Interviewer: How does a binder grip a surface where arginines and lysines crowd around small hydrophobic patches? That is the problem at this site on the proteic killer suppression protein from Bradyrhizobium.

The target sequence is: MIRNFKGKFAEPILQGRRVPKGFPANLAKVARRKLIMVDAATFLEALNSPPGNRLEALRGDLAGKHSIRINDQWRVVFRWTDAGPEDVEMIDYH

The starting minibinder, of 86 residues, is: QKPPKVLTFSLDDEKDKKKGKKGKGYYQFYLFEDEPDDKPTYLEFLKEEIEFLKKNFKKIKKKVGGKILKEFLDLYEELYNKLKNQ

A model of the two together, with the target as the first chain:
């Protein structure tokens, strides 16, 4: 279960609320589906499936975090902990 | 909102579990009832999911049963064909 959010997009989108400015409204349902998967995951490797998630360990400024794919441009980024996913956010990552 | 139906299974061999290869063969596939809004991206996802379930059909059937596996495949293919023809 997601422990906390970062940025302005992920929490309203997961809740099915109005899409904030700066996130493409036409991706809201795909993004919400990915957030539901992150929220439901009981361990990190559960997010390797479905394969379209393209689960990836991030590097550089985002070292220690992972991402799953929304589309070619946007990802859900999070820090995995034993207590669940933290700092869950949507990032433009192209 | 209504939680999606989830197909969950493991394809790990007993031999791999003994070697500590846990989770590599763990799979979850989701069935959402609403239509996606970004159709090209979702068609790509559906195609990969259908291909995987078909390629491994016999193994998955032994884990979860034929009824639920066919339900997921039939609905995935129906949605794929609907979205492809739009």
């Amino acid at each position: 279960m997601i422990r906390n959010f970062k940025g302005k997009f992920a929490e309203p989108i997961l809740q099915g609320r109005r899409v904030p400015k700066g996130f493409p409204a036409n991706l809201a349902k795909v993004a919400r589906r990915k957030l539901i998967m992150v929220d439901a995951a009981t361990f990190l490797e559960a997010l390797n499936s479905p394969p379209g998630n393209r689960l990836e360990a991030l590097r550089g400024d985002l070292a220690g975090k992972h991402s799953i794919r929304i589309n070619d441009q946007w990802r859900v980024v999070f820090r995995w902990t034993d207590a669940g996913p933290e700092d869950v956010e949507m990032i433009d990552y192209h | 909102q209504k939680p999606p139906k989830v197909l969950t299974f493991s394809l790990d061999d007993e031999k791999d579990k003994k070697k500590g290869k846990k989770g590599k063969g763990y799979y979850q596939f989701y069935l959402f009832e609403d239509e996606p809004d970004d159709k090209p991206t979702y068609l790509e996802f559906l195609k990969e999911e259908i291909e995987f379930l078909k390629k491994n059909f016999k193994k998955i059937k032994k884990k979860v049963g034929g009824k639920i596996l066919k339900e997921f495949l039939d609905l995935y293919e129906e949605l794929y064909n609907k979205l492809k023809n739009q």

Designer: It meets the site mainly with its second strand, its second helix and the acidic loop between them. All structures and binding changes here are computed predictions, not laboratory measurements. Each trial makes replacements in the incumbent, the best design so far.

Interviewer: How do D34F and T41S change binding?

Designer: They erode predicted binding, so the starting design stays. In the binder's loop, D34 makes a salt bridge and a backbone hydrogen bond with target R33, while T41 in the helix rests against target N71. The variant has no reliable placement. Losing the charge pair may matter, but the replacements are not separated.

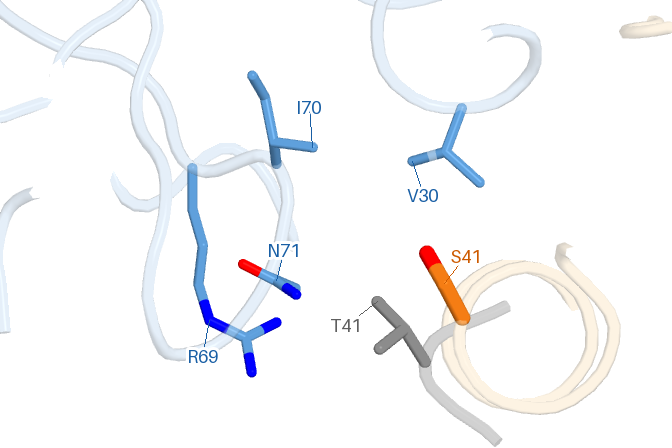
T41S is overlaid on the earlier pose, with the old side chain gray, the new one orange and target V30, R69, I70 and N71 blue. Only one of the repeated predictions is pictured each time, with dashes for its possible hydrogen bonds; a bond that most other predictions lack is treated as absent in the text.

Interviewer: Does E44Q undermine what the incumbent does well?

Designer: No, it keeps pace in the prediction, though it is not adopted. Helix residue E44 forms salt bridges with target R54 and R69, which neutral glutamine only grazes. Those charge pairs apparently add little overall.

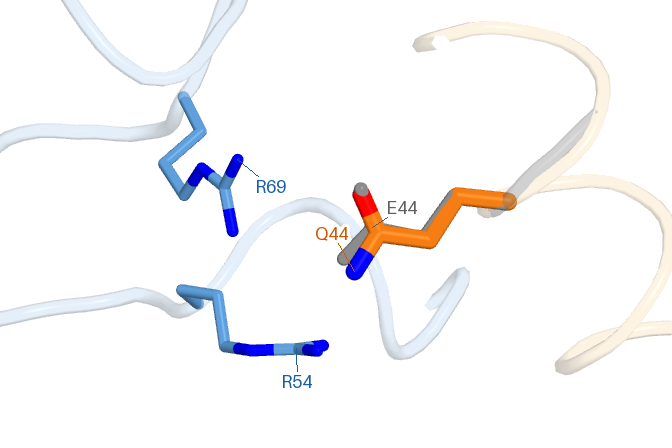
E44Q is shown beside target R54 and R69.

Interviewer: Would F45Y likely compromise the binder's hold?

Designer: Unlikely; the predicted hold tightens, and this becomes the incumbent. On the helix, F45 lies against target K34 and G52. Tyrosine meets target V30 and K34 and hydrogen bonds to the backbone of I70, although binder T41 loses its packing against target N71. The gain may come from combining ring packing with a polar anchor.

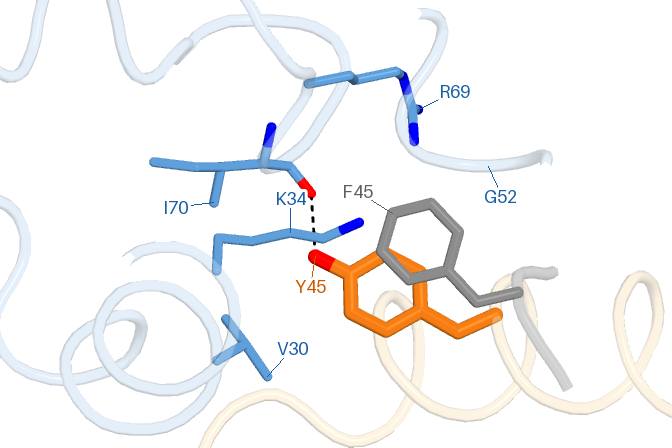
F45Y is shown among target V30, K34, G52 and I70.

Interviewer: What do Y30F and Y42F do to binding?

Designer: They sharply erode predicted binding and are dropped. Strand position 30 keeps target M37 but trades P50 for A40, helix position 42 still leans on target R33, and binder Q28 picks up target A46. Each ring loses a hydroxyl, yet these modest contact changes do not explain so large a loss.

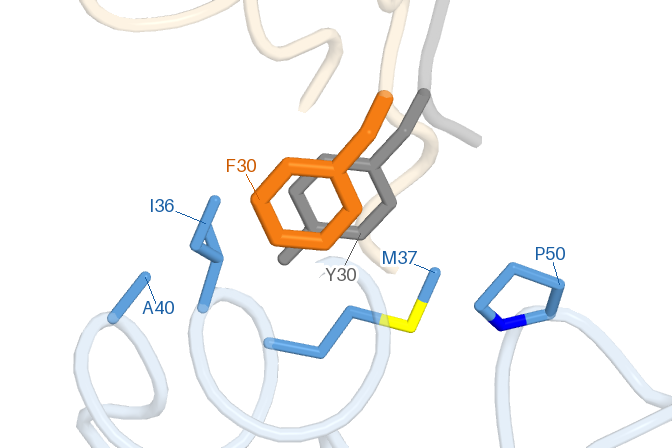
Y30F is shown with target M37, A40 and P50.

Interviewer: Do Y30M and E48N undermine the incumbent?

Designer: Yes, severely, by prediction. Binder Y30 covers target M37 and P50, and E48 on the helix pairs with target R54. The variant gives up both a ring and a charge, and cannot be placed with confidence. Either loss could be responsible.

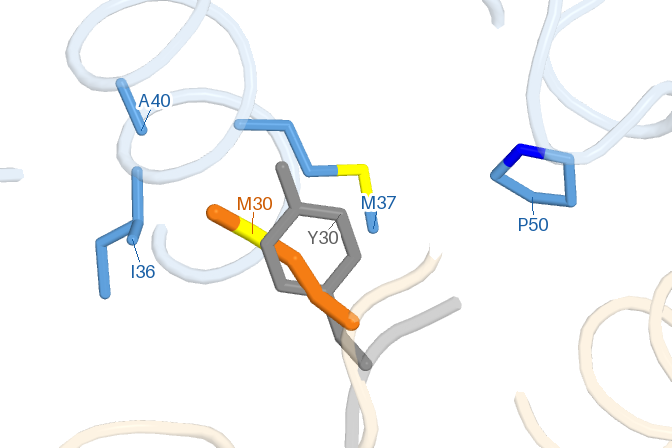
Y30M is shown with target I36, M37 and P50.

Interviewer: Would D38Q with Y45W compromise the hold?

Designer: Yes, the modelled hold is far weaker. Loop residue D38 touches target L27 and shares a backbone hydrogen bond with N26, while binder Y45 bonds to the backbone of target I70. No dependable pose emerges, and this pair alone cannot tell us which replacement is at fault.

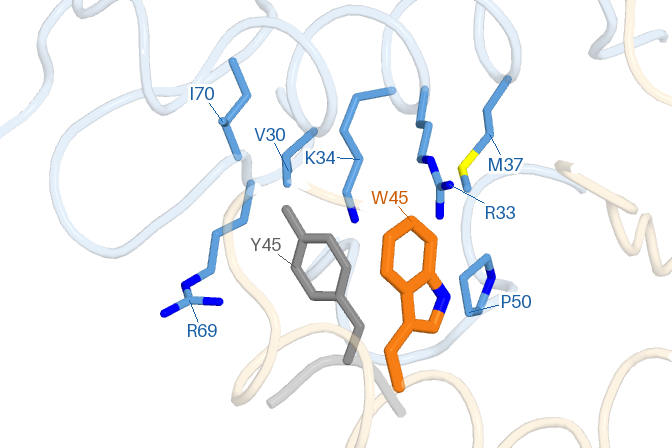
Y45W is shown among target V30, K34, M37 and I70.

Interviewer: How does D38Q alone change binding?

Designer: It greatly erodes predicted binding, so it could account for the previous loss without the tryptophan. Again there is no trustworthy pose. Glutamine is longer and uncharged, and I infer that the loop needs the short, acidic aspartate to settle beside target N26 and L27.

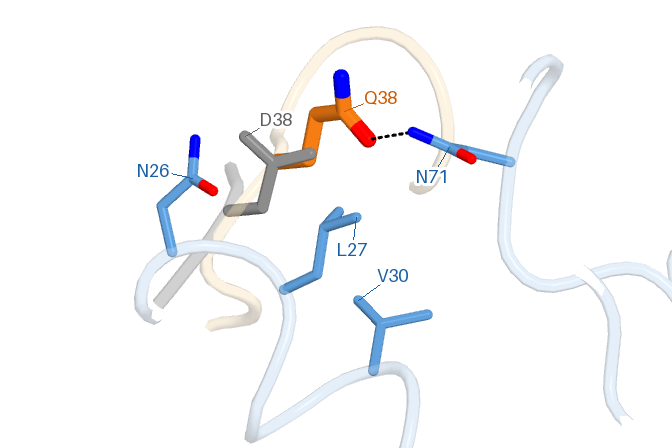
D38Q is shown near target N26, L27 and V30.

Interviewer: Does T41I undermine the incumbent's strengths?

Designer: No, it is predicted to build on them, and it is carried forward with Y45. Threonine only brushes target L27, V30, I70 and N71, whereas isoleucine packs against V30 and N71. A larger, branched hydrophobic group probably fills that space better, even though binder D37 loses its hydrogen bond to the backbone of target V30.

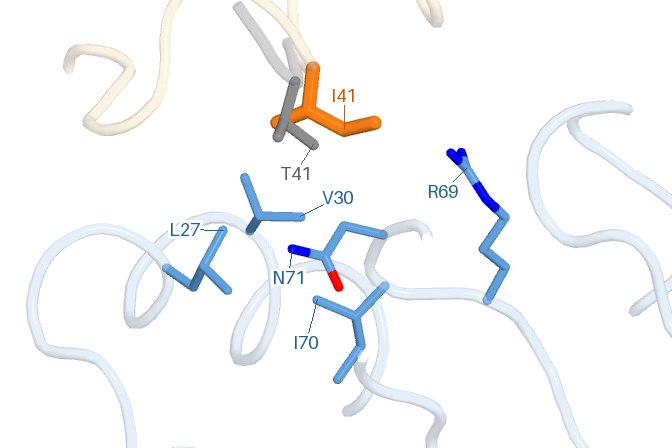
T41I is shown among target L27, V30, I70 and N71.

Interviewer: Would I41T with Y42F loosen the hold?

Designer: Yes, the expected hold is much looser. Back as threonine, position 41 keeps target N71 but gives up V30. Binder F42 still lies against target R33 but lacks the hydrogen bond that Y42 makes to it in this incumbent, and binder Y45 loses a hydrogen bond to target R69. Packing and polar losses may both contribute.

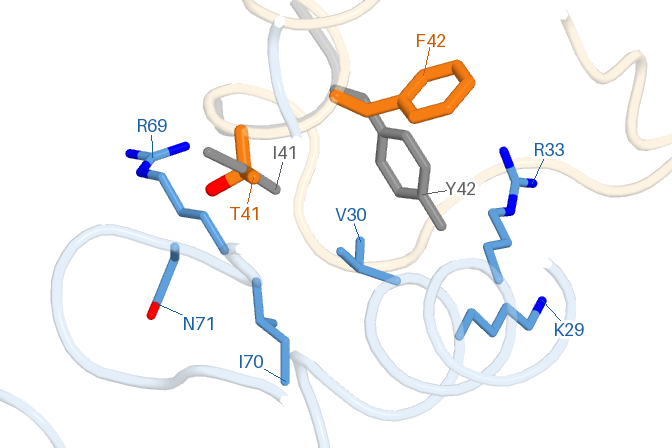
I41T and Y42F are shown with target V30, R33, R69 and N71.

Interviewer: What does D38L do to binding?

Designer: It erodes predicted binding badly and leaves the pose uncertain. Binder D38 touches target L27, so leucine might seem a natural partner. But both a polar and a hydrophobic substitute now fare poorly, suggesting that aspartate's charge or compact shape is what counts.

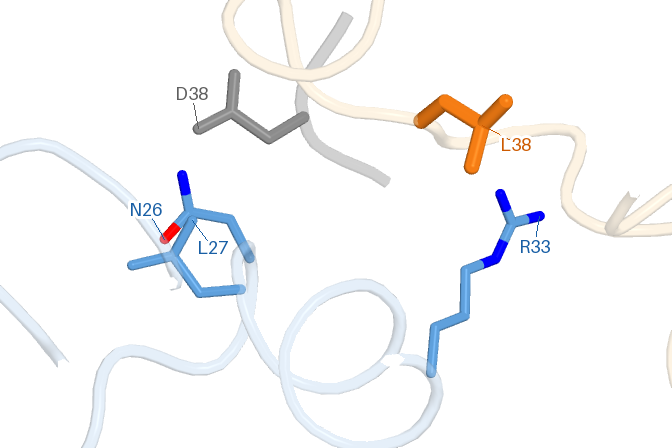
D38L is overlaid on the earlier pose beside target N26, L27 and R33.

Interviewer: Does I41M undermine the incumbent?

Designer: Yes, heavily, in the prediction. Binder I41 fits against target V30 and N71, while the methionine variant has no convincing placement. Hydrophobicity alone seems insufficient: a long, flexible chain may not reproduce the fit of a compact, branched one.

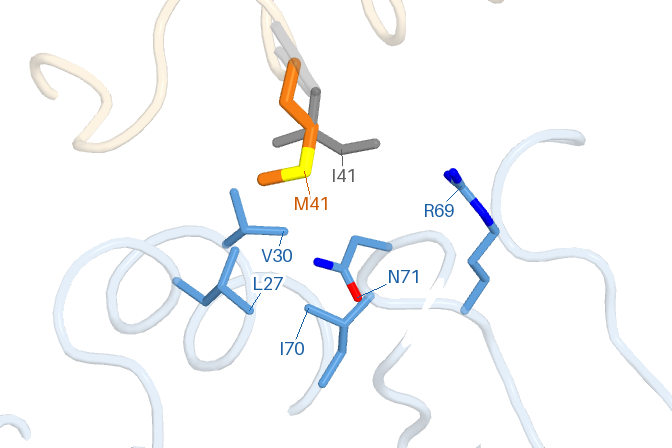
I41M is shown among target L27, V30 and N71.

Interviewer: Would Y42K compromise the hold?

Designer: Yes, the computed hold weakens greatly. Binder Y42 both packs against target R33 and hydrogen bonds to it. Lysine would put a positive charge near that arginine, so repulsion is plausible, though there is no reliable structure to confirm it.

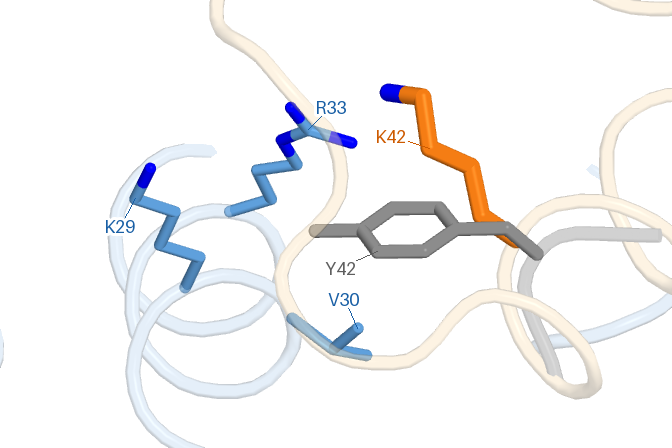
Y42K is shown near target K29, V30 and R33.

Interviewer: How does F29V change binding?

Designer: It strongly erodes predicted binding. On the strand, F29 covers target P50 and P51, but valine finds no lasting contact and the binder shifts. Binder Y45 gains target M37 and P50, and binder E48 bonds to the backbone of target G52. Meanwhile strand residues Y26, Q28 and Y30 lose their links to target F43, S49 and P50, respectively. The ring seems to help hold the whole strand in place.

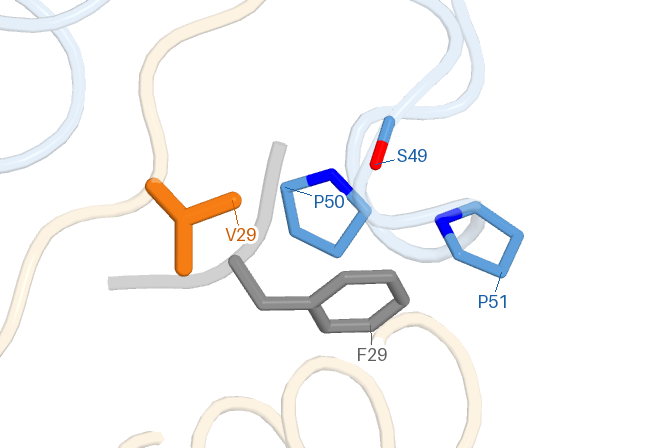
F29V is shown beside target S49, P50 and P51.

Interviewer: Does F29Y undermine what the incumbent does well?

Designer: Yes, predicted binding falls steeply, with no well-defined pose. Tyrosine keeps the ring that lies on target P50 and P51 and adds only a hydroxyl. Perhaps that group lacks room or a partner. Together with valine, it suggests a need for phenylalanine's particular size and nonpolar character.

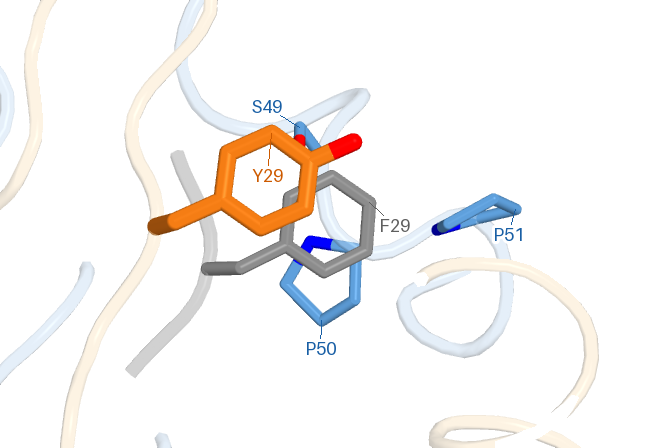
F29Y is shown beside target S49, P50 and P51.

Interviewer: Would F32M with D34S compromise the hold?

Designer: Yes, the predicted hold is far poorer. In the loop, F32 spans target R33, I36 and M37, and binder D34 pairs with that same arginine. The variant's placement is unresolved. Removing both a flat ring and a countercharge may leave target R33 poorly matched, but I cannot divide the blame.

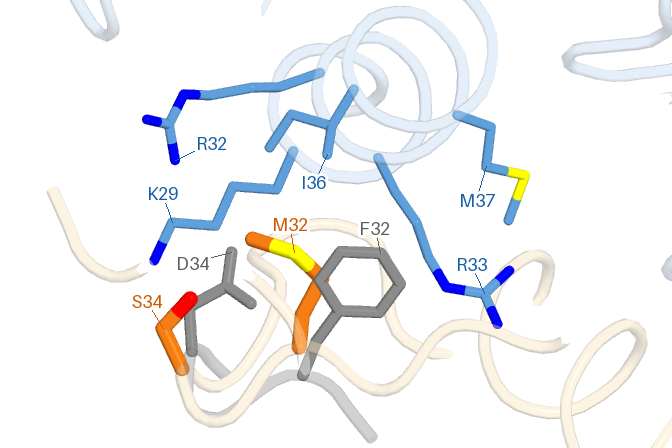
F32M and D34S are shown with target R33, I36 and M37.

Interviewer: What do D37G and Y45M do to binding?

Designer: They erode modelled binding by a wide margin. Loop residue D37 touches target N26 and K29 and hydrogen bonds to the backbone of A28 and K29; glycine scarcely reaches K29. At binder position 45, methionine keeps target K34 but loses the G52 contact and tyrosine's hydrogen bonds to R69 and I70. Either set of losses could matter.

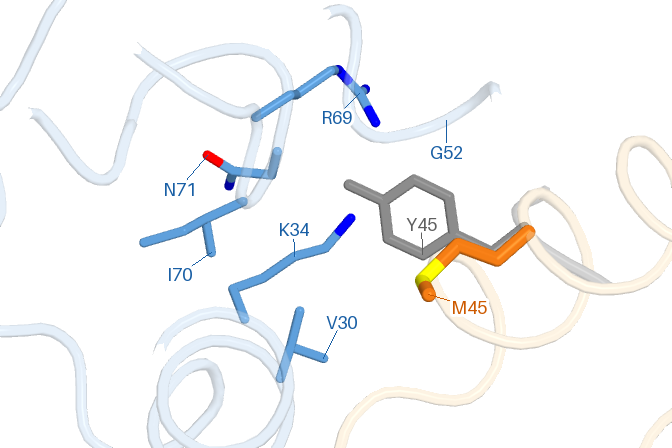
Y45M is shown among target K34, G52, R69 and I70.

Interviewer: Do Y42A and Y45W undermine the incumbent?

Designer: No, they build on it in the prediction, and both are kept. Alanine gives up tyrosine's contacts with target R33 and finds no steady partner. Tryptophan loses the hydrogen bonds of binder Y45 but packs against target V30, K34 and I70. In the binder's loop, P36 gains target R33, D37 regains the backbone of target V30, and D38 also touches that valine, while E35 loses its backbone bond to target K29. The smaller residue may make room for the larger ring, but neither replacement is isolated.

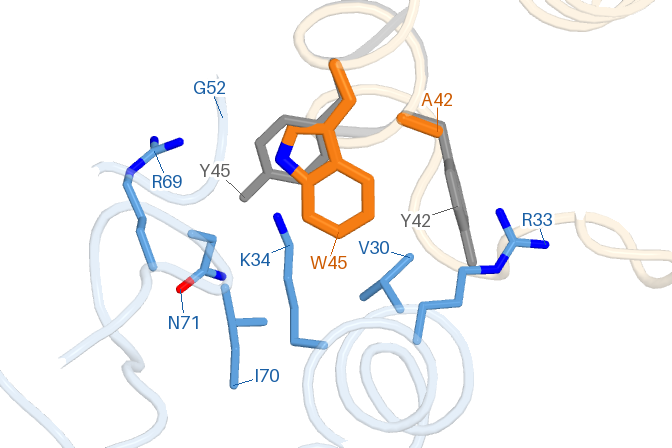
Y45W and Y42A are shown with target V30, R33, K34 and I70.

Interviewer: Which design comes out best overall?

Designer: That one, which carries T41I, Y42A and F45W relative to the start. It is predicted to bind far better than the starting design, with a confidently modelled interface.

Its sequence is: QKPPKVLTFSLDDEKDKKKGKKGKGYYQFYLFEDEPDDKPIALEWLKEEIEFLKKNFKKIKKKVGGKILKEFLDLYEELYNKLKNQ

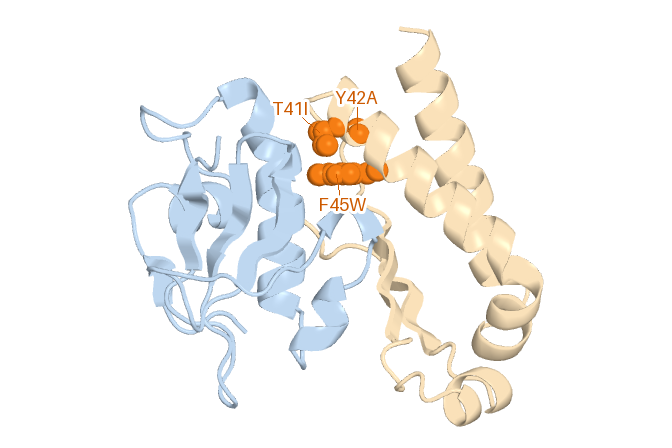
The final complex shows the target in pale blue and the binder in pale orange, with the side chains that differ from the start as orange spheres.

Interviewer: So what does this target want from a binder?

Designer: The predictions favor well-fitted hydrophobic packing from the helix around target V30: a branched isoleucine at binder position 41 and a large aromatic at 45, best as tryptophan accompanied by alanine at 42. On the strand, they favor phenylalanine at 29 over target P50 and P51, and in the loop, aspartate at 38.

They also support keeping binder Y30 and F32 against target M37, and the acidic D34, D37 and E48 facing target R33, the backbone around K29, and R54, respectively, although that evidence comes only from paired replacements. The charge at binder position 44 looks dispensable. They disfavor lysine at 42, methionine at 41, glutamine or leucine at 38, and valine or tyrosine at 29. At this site, even a chemically similar side chain can be a poor substitute.